Biochemist: A proline, the first of a consecutive pair in a loop, marks the site on our target, a macro domain-containing protein from Actinomycetes.

The target sequence: MVVIEVVRGDITEENVDAVVTAANESLLGGGGVDGAVHRAAGPRLAEAGAAIGPCLPGDAMATPAFDLDPPIRHVIHTVGPVWEGGDQGEAEVLASCYRRSVQVAEELGARSMAFPAIATGVYGYPAD

The starting antibody Fv, numbered sequentially along each chain: VH: EVQLVESGGGLVQPGGSLRLSCAASGFTSSGDRMHWVRQAPGKGLEWVASIRVRRQLGSYADSVKGRFTISADTSKNTAYLQMNSLRAEDTAVYYCARLDDEGRTYWGQGTLVTVSS VL: DIQMTQSPSSLSASVGDRVTITCRASQSIGSELAWYQQKPGKAPKLLIYSTTKLQSGVPSRFSGSRSGTDFTLTISSLQPEDFATYYCQQIYSREWTFGQGTKVEIK

Predicted structure:
Amino acid sequence: MVVIEVVRGDITEENVDAVVTAANESLLGGGGVDGAVHRAAGPRLAEAGAAIGPCLPGDAMATPAFDLDPPIRHVIHTVGPVWEGGDQGEAEVLASCYRRSVQVAEELGARSMAFPAIATGVYGYPAD
Amino acid sequence: EVQLVESGGGLVQPGGSLRLSCAASGFTSSGDRMHWVRQAPGKGLEWVASIRVRRQLGSYADSVKGRFTISADTSKNTAYLQMNSLRAEDTAVYYCARLDDEGRTYWGQGTLVTVSS
Amino acid sequence: DIQMTQSPSSLSASVGDRVTITCRASQSIGSELAWYQQKPGKAPKLLIYSTTKLQSGVPSRFSGSRSGTDFTLTISSLQPEDFATYYCQQIYSREWTFGQGTKVEIK
Repeated sequence: MVVIEVVRGDITEENVDAVVTAANESLLGGGGVDGAVHRAAGPRLAEAGAAIGPCLPGDAMATPAFDLDPPIRHVIHTVGPVWEGGDQGEAEVLASCYRRSVQVAEELGARSMAFPAIATGVYGYPAD
Repeated sequence: EVQLVESGGGLVQPGGSLRLSCAASGFTSSGDRMHWVRQAPGKGLEWVASIRVRRQLGSYADSVKGRFTISADTSKNTAYLQMNSLRAEDTAVYYCARLDDEGRTYWGQGTLVTVSS
Repeated sequence: DIQMTQSPSSLSASVGDRVTITCRASQSIGSELAWYQQKPGKAPKLLIYSTTKLQSGVPSRFSGSRSGTDFTLTISSLQPEDFATYYCQQIYSREWTFGQGTKVEIK
């Protein structure tokens, strides 16, 4: 049984096991949500990302949550599409981001997770 | 010079209580995680408890949950382990350890706790 | 819980031998793994952190590597001071777990 809630708030303050960030392929941090996650988790997050990256668009990888822990145990880094008109497979890449992020969370035993609006910040996707 | 010094170990009867201390000095990094790890005679290492010192939030191994309490006094740069309802299987050398912001661990020399009739 | 399965439990070797100790994590831990050396009556001594990074003062004959969830400690040329028990440890979780240890003995 899955419960989905839509909330307004700072993803770094959610009481969940895993948070998903809209990462770039290097996993070293960026702007927007990813920048906020890196600032809250501390500098070890980028070091951990460098050790496991790069991460291809549509894929997801996990690191510890560092200074977000507790309660957050994992940061799940997923790389969304760069929007180029919507006919370059962007929707398929975005769907893969969600699917892979859930798979990674399940493999880690996470019982809850929070998503930002992936690909609406630095990586543009039409906000719906 | 980075240093962790445990104290408070000793001989105690089953059902008794003991309080361990871990005094830290010489740390220049901002790491705020302290851990207790124990090693029974002739056995491997077993994590016992940890604390986020700045948030005073403790976590415990299942084997000690409800019996042990970890705490910290930031003004003294000291972490504590209150051990209640002690059992023979709690006999071990107890180490304190600190995790820094780079993933390094620092360890004290340990203090022996013996739980025996 | 993340289980760390270490092998072998003991080994005998001669000075100058290449020694390899392995550790497998029960789930992905990225590179959040440390290796320790412990001699009788002493605290564990950190050798390697973050899978491959050598702690200050540790000889370069020690090295670490990872393949997926399999981690390896290698001593390229065993020295007399290296006879000890070795442990792996994950620090991915706030609940630390250790391998059961590997005793390295003189042949």

How do they meet?

Structural biologist: Heavy R52 and L57 rest against that proline, target P70, while light E32, K53, R94 and E95 form salt bridges with target R44, E47, D69 and R73, respectively. Every structure and binding outcome here is computed, not measured.

Biochemist: The first candidate is heavy R54→K in CDR-H2, where arginine makes no lasting target contact. What happens?

Structural biologist: It is a better predicted binder and becomes the best design so far. Lysine makes no lasting contact either, so the contacts leave the gain unexplained.

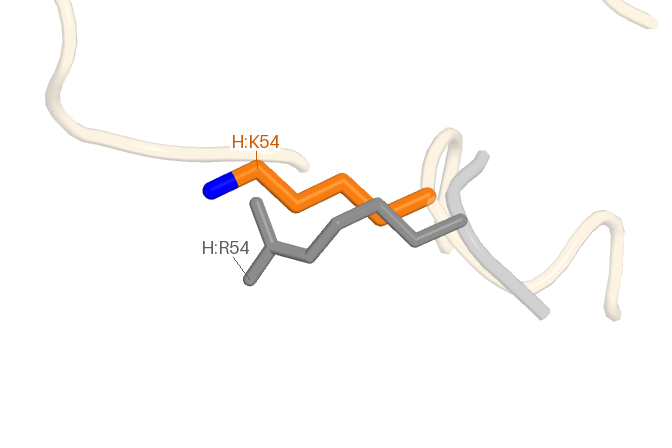
Heavy R54→K, with the old side chain gray and the new one orange; target residues, blue in close-ups, are too distant to appear. In every panel, a dashed line is a polar contact in that particular model; the discussion ignores those that don't recur across predictions.

Biochemist: And heavy L57→P, replacing the leucine against target P70?

Structural biologist: Predicted binding is about level, so leucine stays. Proline gives up the contact, suggesting that it contributes little here.

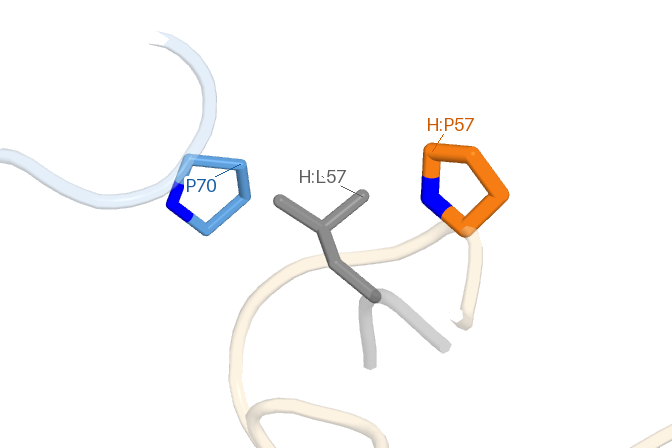
Heavy L57→P beside target P70.

Biochemist: What about heavy L57→Y together with heavy D101→S, at a CDR-H3 aspartate that grazes target R44?

Structural biologist: The pair outperforms the best design so far in silico, and both carry forward. Tyrosine covers target P70 and P71. Serine touches target P43 and hydrogen-bonds to D67, with a backbone hydrogen bond to R44. Nearby, heavy R52 trades its backbone partner, target D69, for L68 and P70. An aromatic ring suits prolines, and removing a negative charge near target D67 may help, but neither substitution is isolated.

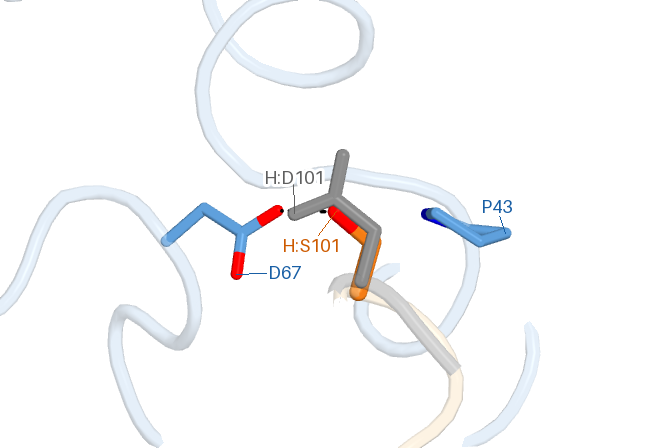
Heavy D101→S with target P43 and D67, the old binder laid onto the new pose.

Biochemist: Suppose that serine changes, heavy S101→N, alongside light R94→L. This CDR-L3 arginine lies along target D69, P70, P71 and R73, pairing with D69 and hydrogen-bonding to P71's backbone.

Structural biologist: That is a far poorer predicted binder, with no reliable placement on the target. Leucine cannot replace arginine's polar bonds, though asparagine may also fit badly.

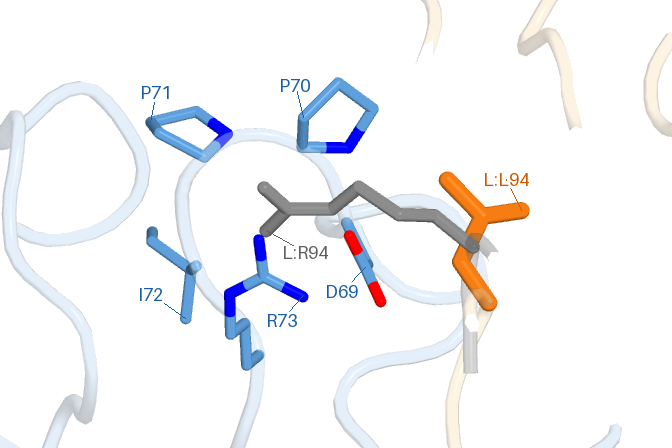
Light R94→L beside target D69 through R73.

Biochemist: Heavy R52 hydrogen-bonds to the backbone of target D67, L68 and P70, and leans on the latter two. How does heavy R52→L fare?

Structural biologist: It underperforms severely in silico, leaving the pose uncertain. The loop's carbonyls probably need hydrogen-bond donors, which leucine's side chain lacks.

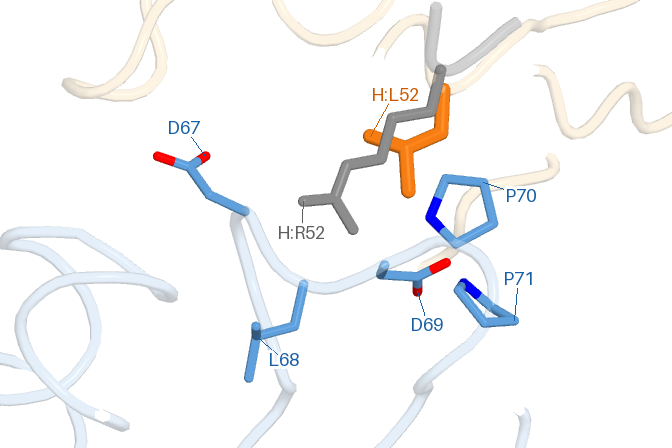
Heavy R52→L, overlaid on the earlier pose, with target D67 through P71.

Biochemist: And heavy G103→N, at a CDR-H3 glycine just brushing target R44?

Structural biologist: A much poorer predicted binder results, without a dependable pose. Perhaps the position has little room, or needs glycine's backbone freedom.

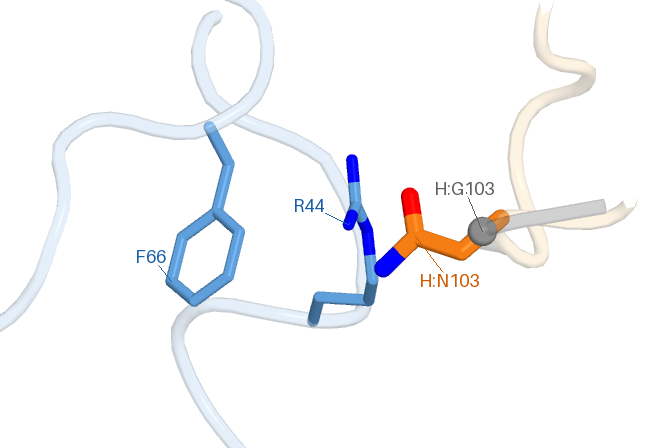
Heavy G103→N, overlaid on the earlier pose, near target R44 and F66.

Biochemist: What if heavy Y57→F accompanies light R94→Y? Both existing residues touch target P70 and P71.

Structural biologist: This candidate underperforms heavily in silico, and its placement is unresolved. Losing the salt bridge to target D69 is a plausible cause, but the missing hydroxyl at heavy 57 could contribute.

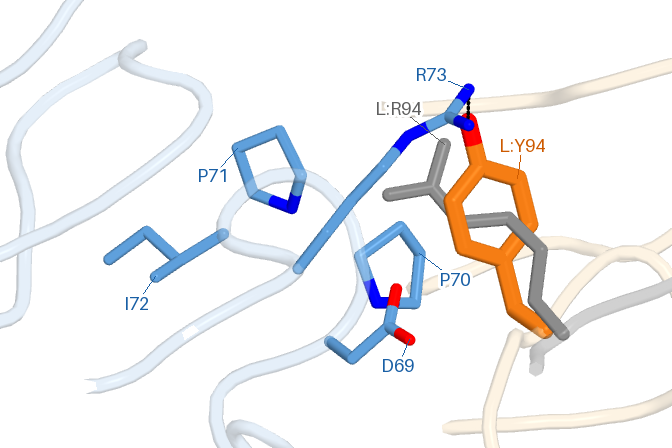
Light R94→Y with target D69 through R73.

Biochemist: Light I91, in CDR-L3, only skims target R44. What does light I91→P do?

Structural biologist: It makes a poorer predicted binder. Proline skims the same residue, so the contacts offer no explanation; its ring might distort the antibody loop.

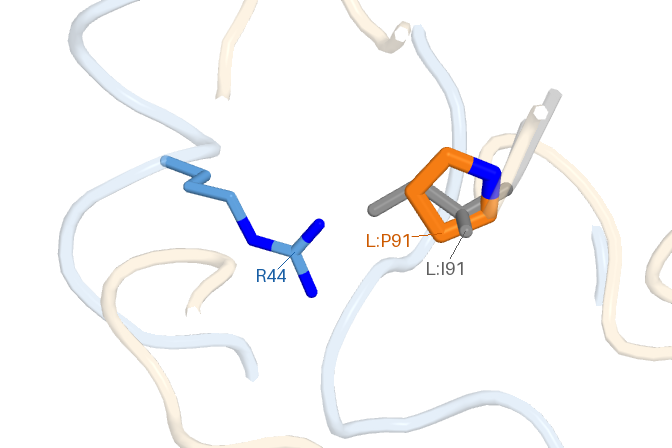
Light I91→P near target R44.

Biochemist: How about heavy G103→S with light R94→Y, changing the glycine near target R44 and the arginine paired with target D69?

Structural biologist: Together they underperform by a wide margin in silico, and no trustworthy complex emerges. Either crowding at the glycine or the lost charge pair could be responsible.

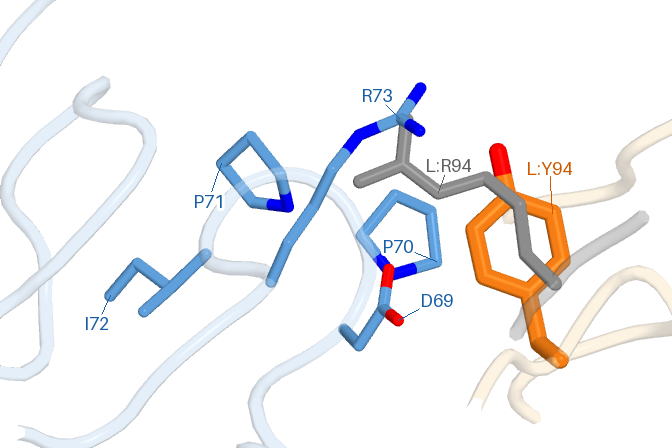
Light R94→Y alongside target D69 through R73.

Biochemist: Take heavy R33→D with heavy D100→K. The CDR-H1 arginine hydrogen-bonds to the backbone of target F66, D67 and D69; the aspartate hardly reaches target R44.

Structural biologist: The result is a far poorer predicted binder that cannot be placed with confidence. Aspartate would face carbonyls and acidic side chains, a likely mismatch, although lysine's share is unknown.

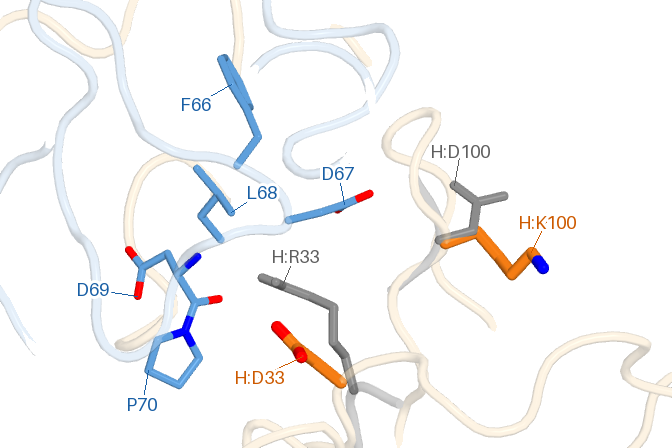
Heavy R33→D and D100→K, overlaid on the earlier pose, with target F66 through P70.

Biochemist: And light R94→W alone, replacing the arginine bonded to target D69 and P71?

Structural biologist: It underperforms in silico. Tryptophan touches only target P70. Elsewhere, light E95 loses its salt bridge to target R73, heavy R33 its bond to target F66, and heavy R52 its packing against target L68. Bulk seems an inadequate replacement for arginine's polar interactions.

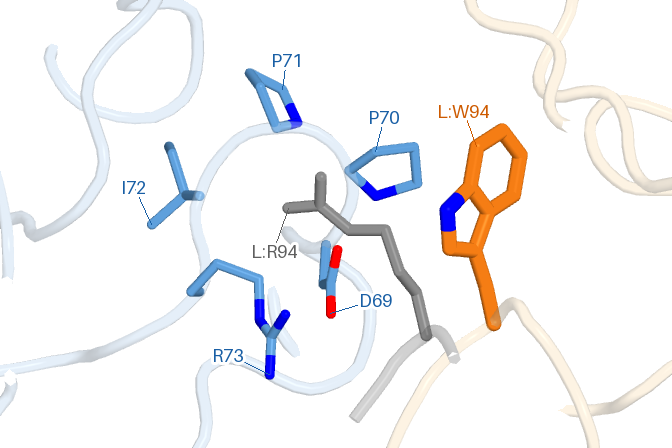
Light R94→W beside target D69 through R73.

Biochemist: What of heavy Y57→N with light Y92→F? These tyrosines rest on the target's proline pair and P64, respectively.

Structural biologist: That candidate is a much poorer predicted binder. Phenylalanine still meets target P64, but asparagine retains only P70, and heavy S101 leaves target P43. Reduced packing may matter, as may the lost light-chain hydroxyl.

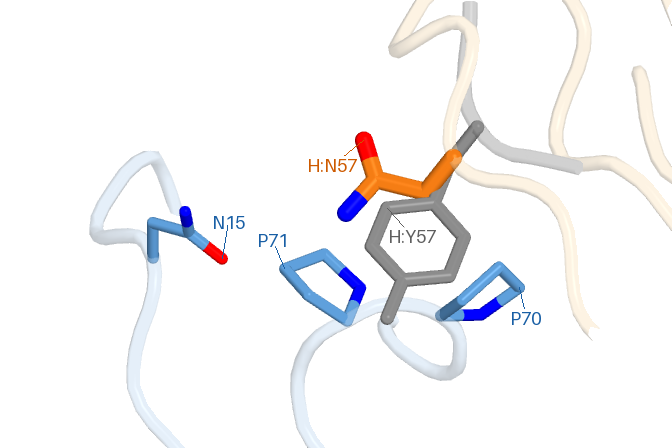
Heavy Y57→N with target N15, P70 and P71.

Biochemist: Consider heavy R55→L with heavy Y57→H. The arginine touches target E13 and P71 and hydrogen-bonds to E13's backbone, while the tyrosine covers the proline pair.

Structural biologist: In silico it underperforms sharply, with no convincing pose. Leucine removes a donor and histidine offers a smaller, more polar ring; either could hurt.

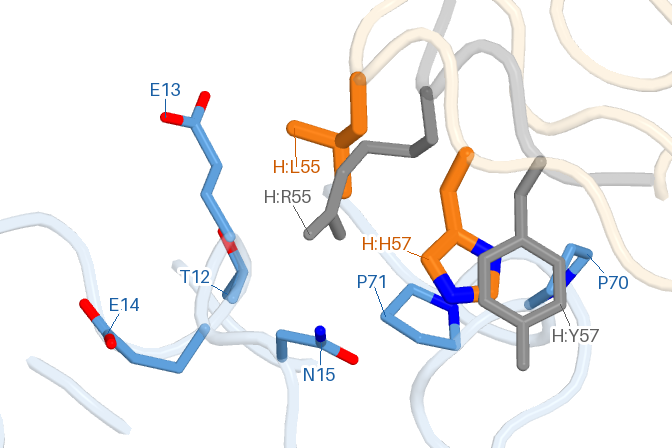
Heavy R55→L and Y57→H with target T12 through N15, P70 and P71.

Biochemist: And light R94→P, at the arginine lying along the target's D69 loop?

Structural biologist: It is a far poorer predicted binder, and its contacts cannot be assigned reliably. Proline lacks arginine's charge and donors, and may also reshape CDR-L3.

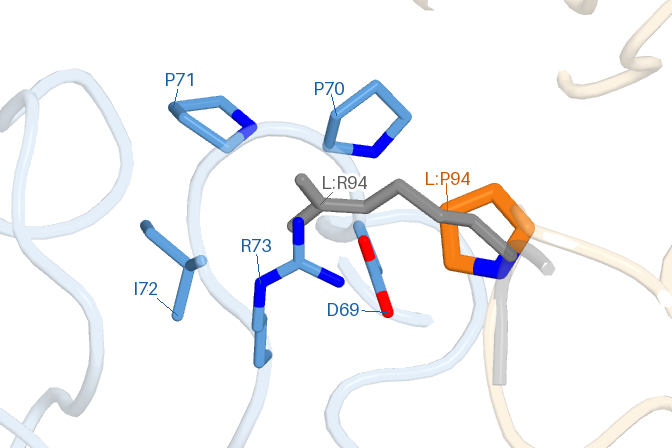
Light R94→P beside target D69 through R73.

Biochemist: What about light G30→W, at a CDR-L1 glycine with no persistent target contact?

Structural biologist: It outperforms the best design so far in silico and is kept. Tryptophan spans the target's helical A48 and I52 and strand residues A62, T63 and P64, probably burying a largely nonpolar patch. Light E32 gains packing against target R44, while heavy S101 and light R94 lose theirs against target P43 and R73, respectively.

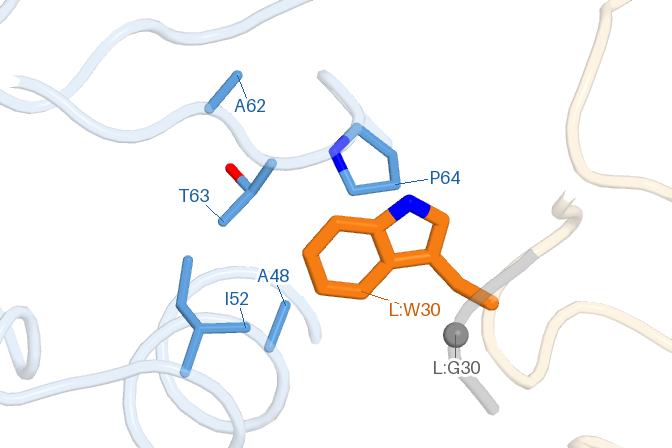
Light G30→W with target A48, I52, A62, T63 and P64.

Biochemist: Which design comes out best overall?

Structural biologist: The one combining heavy R54→K, L57→Y and D101→S with light G30→W. It is a far better predicted binder than the start, with moderate confidence in the modelled interface.

Its sequence: VH: EVQLVESGGGLVQPGGSLRLSCAASGFTSSGDRMHWVRQAPGKGLEWVASIRVKRQYGSYADSVKGRFTISADTSKNTAYLQMNSLRAEDTAVYYCARLDSEGRTYWGQGTLVTVSS VL: DIQMTQSPSSLSASVGDRVTITCRASQSIWSELAWYQQKPGKAPKLLIYSTTKLQSGVPSRFSGSRSGTDFTLTISSLQPEDFATYYCQQIYSREWTFGQGTKVEIK

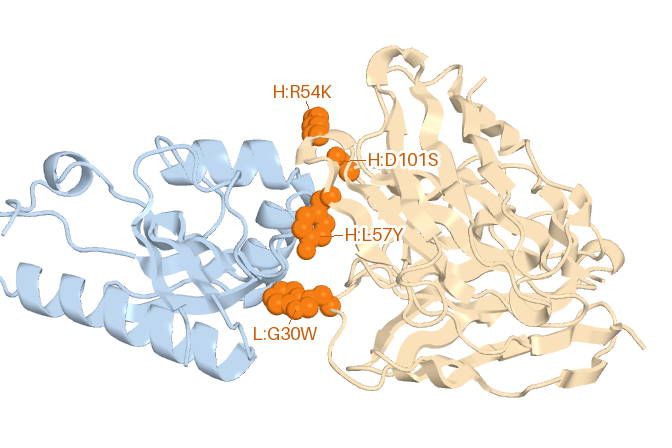
The final complex, with the target pale blue, the binder pale orange and side chains differing from the start as orange spheres.

Biochemist: So what does this target want from a binder?

Structural biologist: The predictions favor arginines around the target's acidic, carbonyl-rich D67 to P71 loop. Single substitutions support heavy R52 and light R94. Heavy R33 and R55, which finally pair with target D67 and E13, have support only from double substitutions.

They also favor tryptophan at light 30 over the nonpolar patch and, as a pair, tyrosine at heavy 57 against the prolines with small, neutral serine at heavy 101. Light Y92 covers target P64, while light E32, K53 and E95 complement target R44, E47 and R73, although no candidate tests those charges directly.

For predicted binding, avoid stripping away the loop-facing arginines, enlarging heavy G103, or putting proline at light 91 or 94.